User: The target is a YdhG-like domain-containing protein from Eubacteriales, and the binder is a nanobody.

Target sequence: MKEQIKEQINSYSVEVVDMFEHLRQLLFDSAPCEPEEKLWAKLPSYYVGKSFVRLIPFKDHINIEAQAALSHKEELTGYKFTPKGMLQIYFRQDIPSEILKRIFAETLAG

Starting design: QLQLQESGPGLVKPSETLSLTCTVSGGSIDSDDYYWSWIRQPPGKGLEWIGHIYTIGITNYNPSLENRVTISVDTSKNQFSLKLSSVTAADTAVYYCARGLIEDLDKFDFDYRGQGTLVTVSS

Backbone model:
Amino acid sequence: MKEQIKEQINSYSVEVVDMFEHLRQLLFDSAPCEPEEKLWAKLPSYYVGKSFVRLIPFKDHINIEAQAALSHKEELTGYKFTPKGMLQIYFRQDIPSEILKRIFAETLAG
Amino acid sequence: QLQLQESGPGLVKPSETLSLTCTVSGGSIDSDDYYWSWIRQPPGKGLEWIGHIYTIGITNYNPSLENRVTISVDTSKNQFSLKLSSVTAADTAVYYCARGLIEDLDKFDFDYRGQGTLVTVSS
Repeated sequence: MKEQIKEQINSYSVEVVDMFEHLRQLLFDSAPCEPEEKLWAKLPSYYVGKSFVRLIPFKDHINIEAQAALSHKEELTGYKFTPKGMLQIYFRQDIPSEILKRIFAETLAG
Repeated sequence: QLQLQESGPGLVKPSETLSLTCTVSGGSIDSDDYYWSWIRQPPGKGLEWIGHIYTIGITNYNPSLENRVTISVDTSKNQFSLKLSSVTAADTAVYYCARGLIEDLDKFDFDYRGQGTLVTVSS
């Protein structure tokens, strides 16, 4: 994990940090090649070429910006989406790891 | 229902700090998924983005202003504020506060904006 991202994450609550690290690991396990990790507008962002995933932390959830997320909406019963299609995962919810691996792989394959 | 209201001095002397507060009513500044912005319009010119802040205190500023700008939040008062240091006559403008959705960070697509307040920089 890049130092700039580690410093940013250390400002979050323990619950958000724990979930962020889990989602980050799923993302790295799923990517077709090692993503470039950087901050975009101080938001943790993961690039393969021009394709990207963003993890946007809030006090009690993380928004996942990933192009393929909406195409899996019917497999994500019980999870909320923003009006423009970001997947929301609240820290009290289970992480839907198998579906997320597909979302991340599809998004980052371009 | 949600309303944003700018307040602060309308006249600021050159080299001093312009200080404005945006009071949010009909909703919470500590709401999820929003960012809170300052924008300005100099006389006879277009809108210029100053910067924004969102709920965990992360700020982004216009690069042309960033060495002079601070944006902060006071959740206990339901307010966010702008400080612009070392002002000149070029900083004379109508200043607006605004709210937008996080997924619209790159679009200047605000769903609510204040009425604006004129700040004049003059001796």

How does this design sit on the target?

Reply: It has no reliably predicted placement. All structures and binding outcomes here come from computed models of the complex, not from measurements. Residues are numbered sequentially along each chain, without an antibody scheme. Each mutant is made from and compared with the incumbent, the best design so far.

User: What does I58->F do in the binder's CDR2?

Reply: Predicted affinity is lower. An aromatic ring replaces a branched aliphatic side chain, but neither version has a dependable pose to explain the loss. I58 stays.

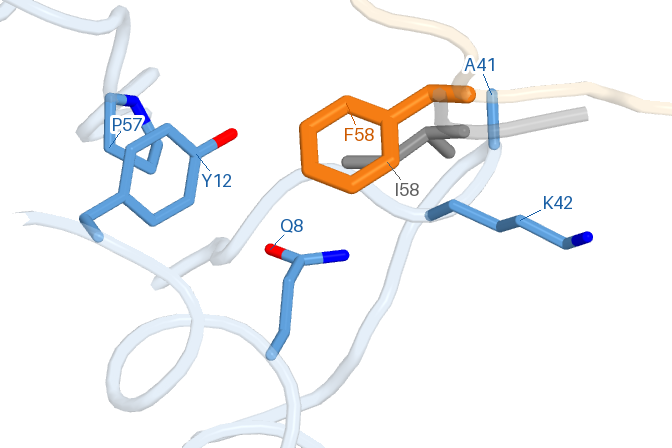
I58->F with target Q8, Y12, A41 and K42, showing the old side chain in gray, the new in orange and target residues in blue. Throughout, dashed lines are the polar contacts of just the one model drawn; the description keeps to bonds found in a majority of the models.

User: And Y54->L + N60->V + L105->I?

Reply: This mutant is predicted to weaken binding and is dropped. Two CDR2 side chains lose their hydrogen-bonding groups, and one in CDR3 changes its branching. The placement remains uncertain, and no single substitution can be blamed.

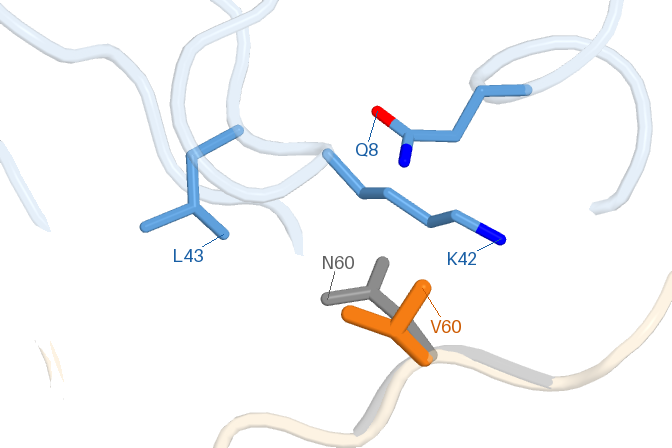
N60->V with target Q8, K42 and L43, the old binder laid onto the new pose.

User: What about N60->D?

Reply: Predicted affinity is about the same. The model does now place the binder, with its D60 against target A41 and K42, where a negative charge may suit the lysine. The starting design nevertheless remains the incumbent.

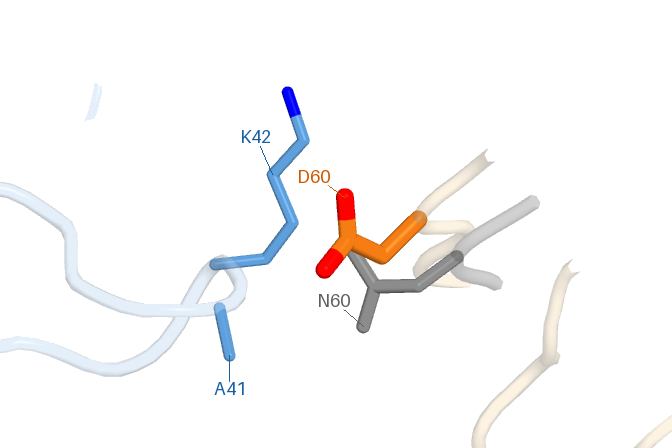
N60->D beside target A41 and K42.

User: How does I58->V fare?

Reply: It is predicted to weaken binding, so I58 is kept. Valine is one carbon smaller, meaning that both a smaller and a larger hydrophobic residue lose to isoleucine. No trustworthy pose shows why.

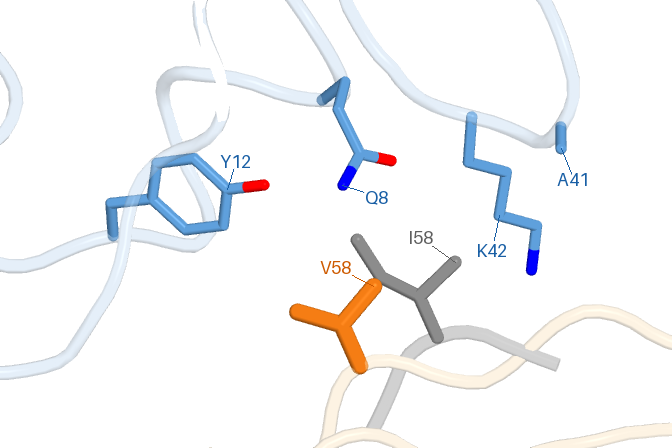
I58->V with target Q8, Y12, A41 and K42.

User: What happens with Y54->F + N60->Y + D104->E?

Reply: Predicted affinity is lower, and the incumbent stands. CDR2 loses a hydroxyl at 54 and gains a ring at 60, while a CDR3 acid lengthens. The complex is too uncertain to supply an explanation.

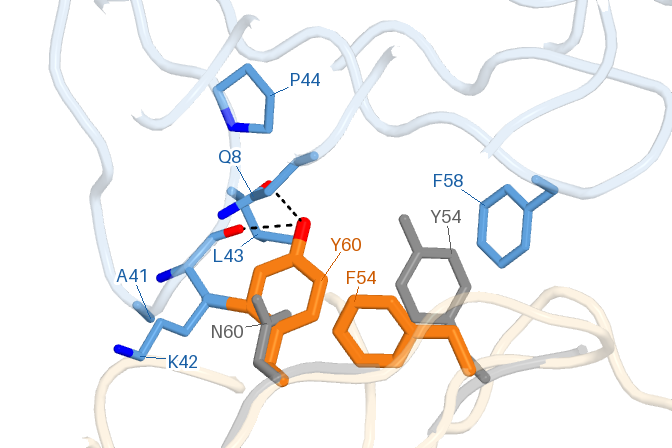
N60->Y + Y54->F with target A41, K42, L43 and F58, the old binder laid onto the new pose.

User: And Y34->T + T55->S + N60->D?

Reply: Predicted affinity is higher, and this mutant becomes the incumbent. It has a defined pose: binder D60 rests on target A41 and K42, S55 in CDR2 grazes target F58, and T34 in CDR1 makes no consistent contact. Since N60->D alone is neutral, the gain seems to need at least one of the smaller side chains at 34 and 55.

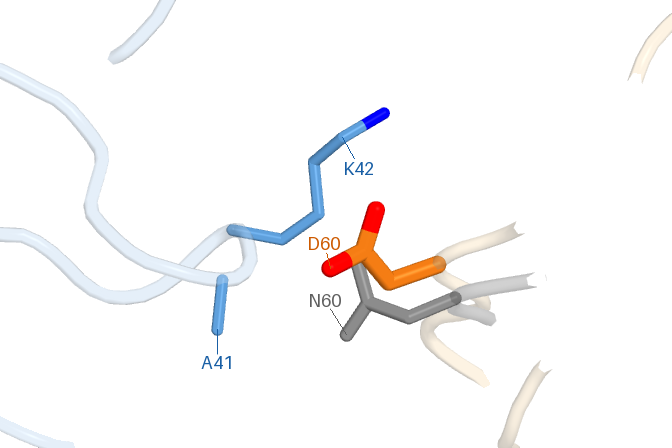
N60->D with target A41 and K42.

User: What does D60->G do?

Reply: It is predicted to weaken binding greatly. Glycine removes the side chain lying against target A41 and K42, and the placement becomes unreliable. Lost packing, lost charge or a looser backbone could each contribute. Binder D60 stays.

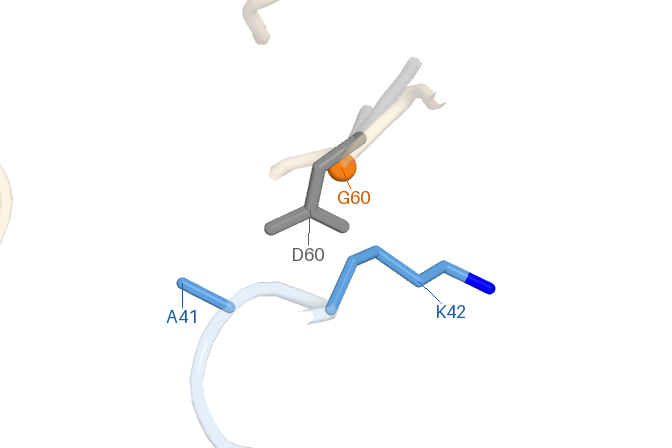
D60->G next to target A41 and K42.

User: How about I56->W in the binder's CDR2?

Reply: This is predicted to strengthen binding and is carried forward. The isoleucine touches target Y12 and F58, whereas tryptophan lies against the target's I56 and F58, a hydrophobic patch that its broad ring plausibly covers better.

The pose also shifts. Binder D32 moves away from the like charge of target D60 and trades packing against target H61 for hydrogen bonds to H61, N63 and Q88, while binder D33 loses its bond to N63. Some of the gain may therefore arise in CDR1.

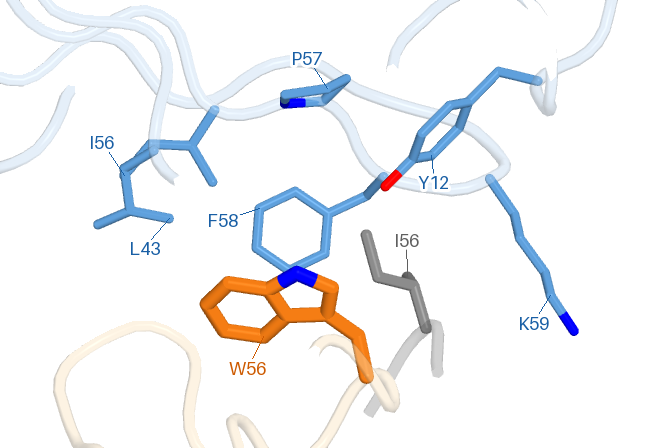
Binder I56->W with target Y12, L43, I56 and F58.

User: And T34->F?

Reply: Predicted affinity is higher, so F34 joins the incumbent. Where threonine has no lasting contact, the ring just reaches target K84. Binder I102 also gains packing against target M86, although binder D32 loses its hydrogen bond to target H61. With so light a direct contact, the benefit may be partly indirect.

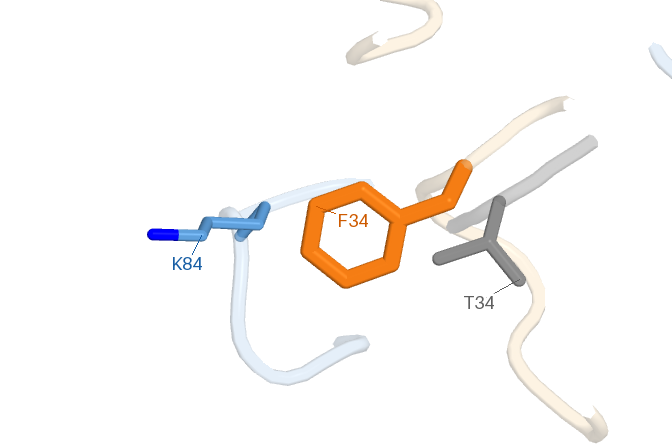
T34->F beside target K84.

User: What comes of L105->Y in CDR3?

Reply: Predicted affinity is essentially unchanged, and L105 is retained. Leucine contacts target A41 and R54; tyrosine contacts W40 and A41. Binder D32 regains its bond to target H61, and binder D33 and H52 gain packing against target T82 and A41 respectively, but binder D60 leaves A41. The exchanges appear to cancel.

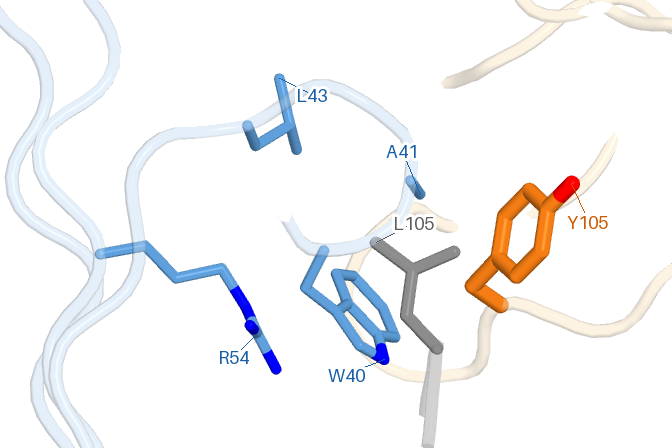
L105->Y with target W40, A41, L43 and R54.

User: What about W56->Y + E103->W?

Reply: Predicted affinity is far lower, with no dependable pose, and both are discarded. The ring on target I56 and F58 shrinks, while a CDR3 acid at the edge of target F52, E65 and K84 becomes bulky and neutral. Either change could be responsible.

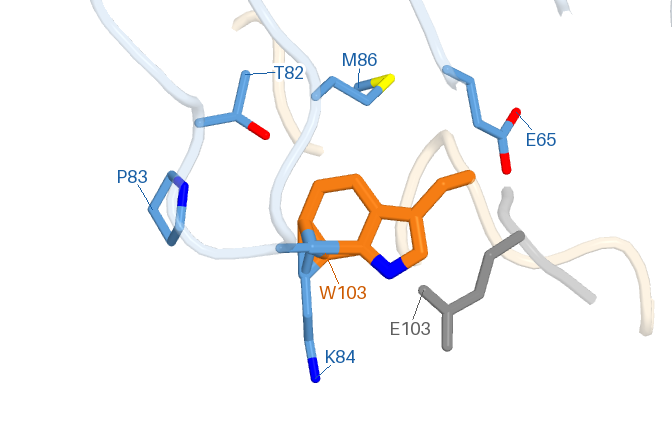
E103->W with target E65, T82, K84 and M86.

User: And D33->V in CDR1?

Reply: It is predicted to weaken binding sharply. Aspartate hydrogen-bonds to target T82 and the backbone of K84, and also packs against K84. Valine's side chain cannot form such bonds and only leans on T82. New bonds from binder D32 to target H61 and N63, and contact between binder I58 and target Q8, evidently fail to compensate. D33 stays.

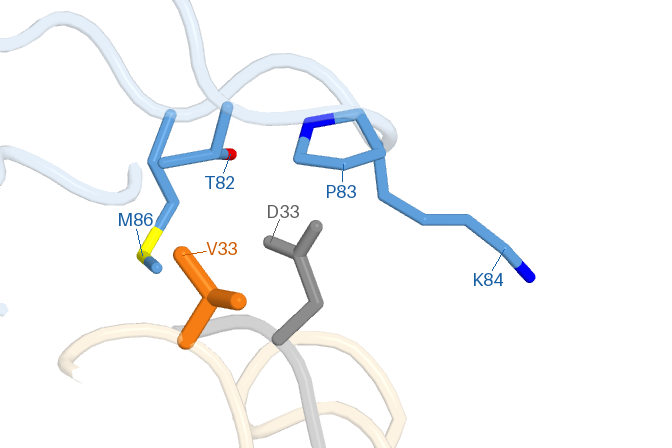
D33->V with target T82, P83, K84 and M86.

User: What does D33->P give?

Reply: Predicted affinity is again far lower, leaving the incumbent in place. Proline sits against target T82 and P83 without aspartate's hydrogen bonds. The loss comes despite new bonds from binder D32, W56 and E103 to target H61, Y12 and T82 respectively. Both substitutions at 33 suggest that this target loop needs a polar partner.

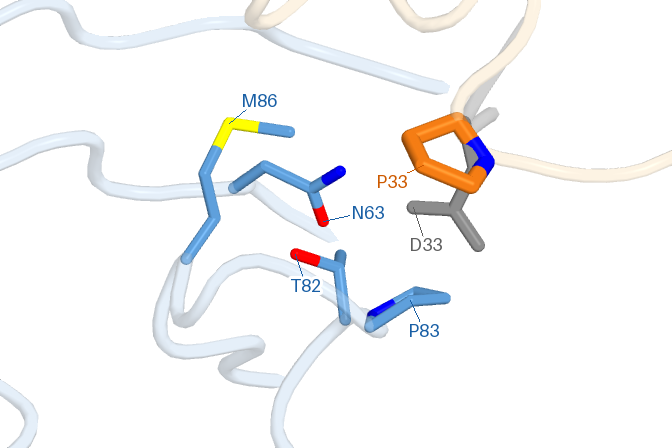
D33->P with target N63, T82, P83 and M86, the old binder laid onto the new pose.

User: How does Y54->H + W56->Y + L101->Y do?

Reply: The combination is predicted to weaken binding severely and is rejected. In the incumbent, Y54 hydrogen-bonds to the backbone of target A41 and packs against L43, W56 covers target I56 and F58, and L101 in CDR3 meets target K84. The mutant alters all three sites and cannot be placed reliably, so their effects are inseparable.

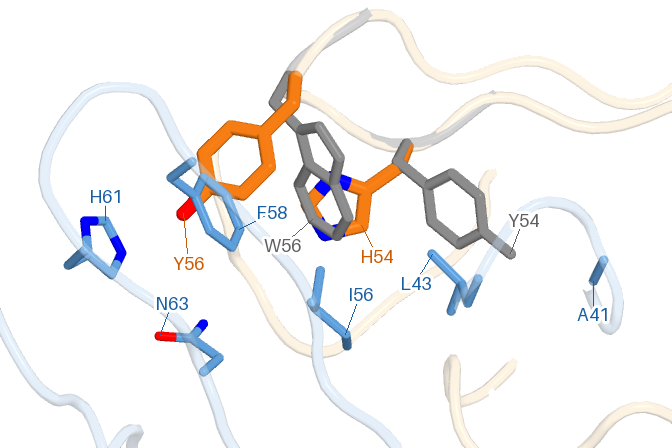
W56->Y + Y54->H with target A41, L43, I56 and F58, the mutant laid onto the incumbent's pose.

User: And W56->I?

Reply: Predicted affinity is much lower. Restoring isoleucine removes the ring lying on target I56 and F58, and the pose becomes uncertain. This lone reversal supports the idea that the patch favors a large aromatic surface. W56 is kept.

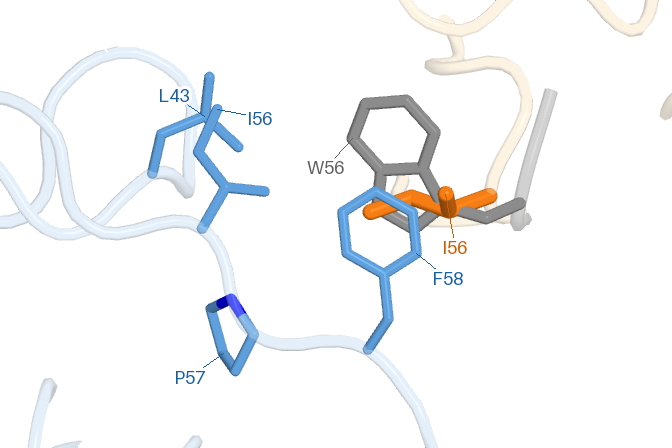
W56->I with target L43, I56, P57 and F58, the mutant laid onto the incumbent's pose.

User: What about D60->Y + L105->F?

Reply: Together they are predicted to weaken binding greatly, and neither is adopted. Binder D60 and L105 both touch target A41, alongside K42 and R54 respectively. Two rings might crowd that area, or the lost charge might matter, but the mutant has no clear pose to settle it.

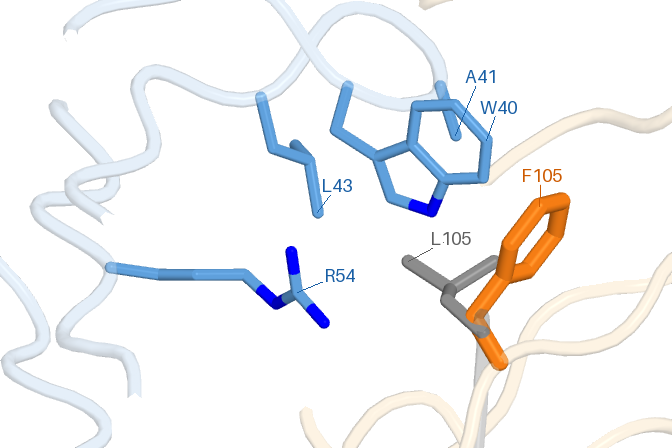
L105->F with target W40, A41, L43 and R54, the mutant laid onto the incumbent's pose.

User: What happens with D32->H + D60->F + L101->W?

Reply: Predicted affinity is lower, so the incumbent holds. Histidine keeps the contact with target F58 but loses the hydrogen bonds to N63 and Q88. Phenylalanine still meets target A41 and K42, and tryptophan reaches P83 as well as K84. Binder E103 gains contacts with target T82, K84 and M86, while binder D33 loses its hold on T82 and K84. The lost CDR1 hydrogen bonds are a plausible cause, though no substitution is isolated.

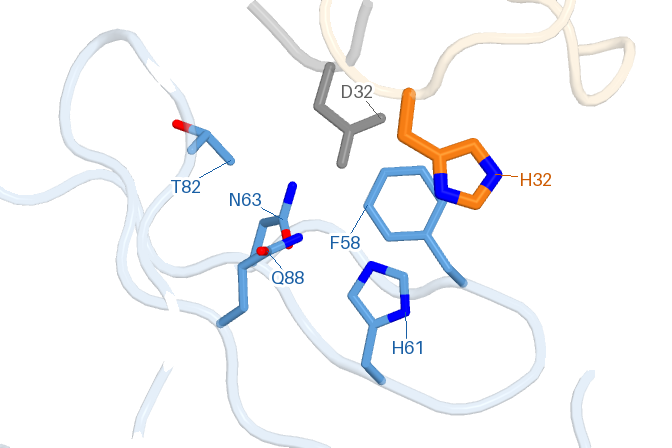
D32->H with target F58, H61, N63 and Q88.

User: And D32->N + H52->M + Y54->E?

Reply: Predicted affinity is far lower, and none is kept. The acid bonding to target N63 and Q88 turns neutral, a CDR2 histidine skimming target A41 is replaced, and the ring against target L43 gives way to a charge. An acid may suit that hydrophobic neighbor poorly, but without a reliable pose this is conjecture.

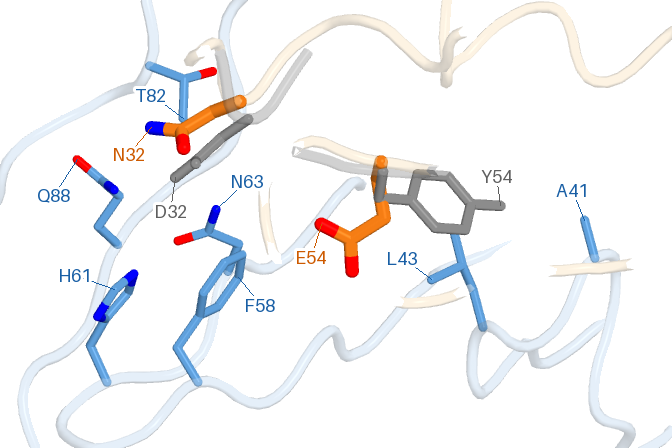
D32->N + Y54->E with target A41, L43, N63 and Q88, the mutant laid onto the incumbent's pose.

User: How about D32->E + L101->A?

Reply: This pair is predicted to strengthen binding and becomes the incumbent. Glutamate keeps aspartate's packing against target F58 and its bonds to N63 and Q88, and adds a hydrogen bond to H61. Alanine still touches target K84, and binder E103 now packs against that lysine and forms a salt bridge with it. Longer reach at 32 and extra room at 101 may both help, but their contributions cannot be separated.

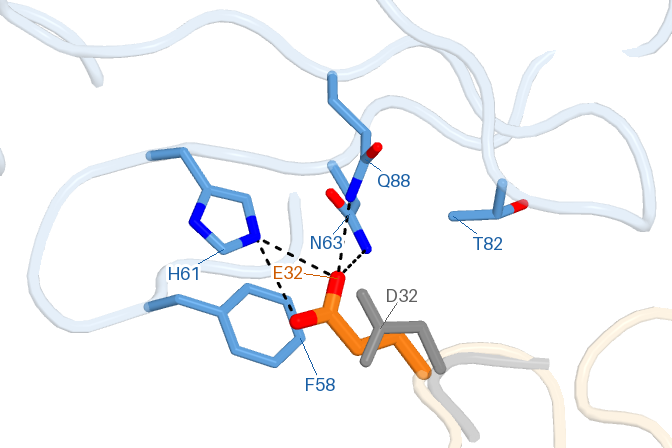
D32->E with target F58, H61, N63 and Q88.

User: Which design is best overall?

Reply: This incumbent, whose predicted affinity is far higher than the starting design's and whose interface is modelled with confidence. It carries D32->E + Y34->F + T55->S + I56->W + N60->D + L101->A.

Final design: QLQLQESGPGLVKPSETLSLTCTVSGGSIDSEDFYWSWIRQPPGKGLEWIGHIYSWGITDYNPSLENRVTISVDTSKNQFSLKLSSVTAADTAVYYCARGAIEDLDKFDFDYRGQGTLVTVSS

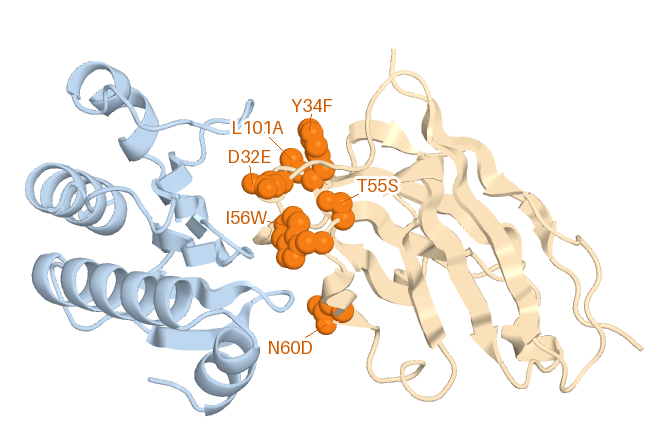
The whole final complex, with the target pale blue, the binder pale orange and side chains that differ from the start as orange spheres.

User: What does this target want from a binder?

Reply: In CDR1, the predictions favor two hydrogen-bonding acids: E32 for target H61, N63 and Q88, and D33 for target T82 and the K84 backbone, with F34 lying against K84.

In CDR2, they favor a broad ring, W56, on target I56 and F58, and Y54 to both bond with the target's A41 backbone and pack against L43. Binder I58 and the small, acidic D60 meet target K42.

In CDR3, the favored design has a small A101 and an acidic E103 at target K84, hydrophobic I102 on target L43 and M86, and L105 on target A41 and R54. Binder D106, never varied, hydrogen-bonds to target W40 and Y47 and forms a salt bridge with R54.

The predictions argue against nonpolar replacements at binder 33, shrinking 56 and glycine at 60. Combinations that replace Y54 or put a ring at 60 are also disfavored, though that evidence is less direct.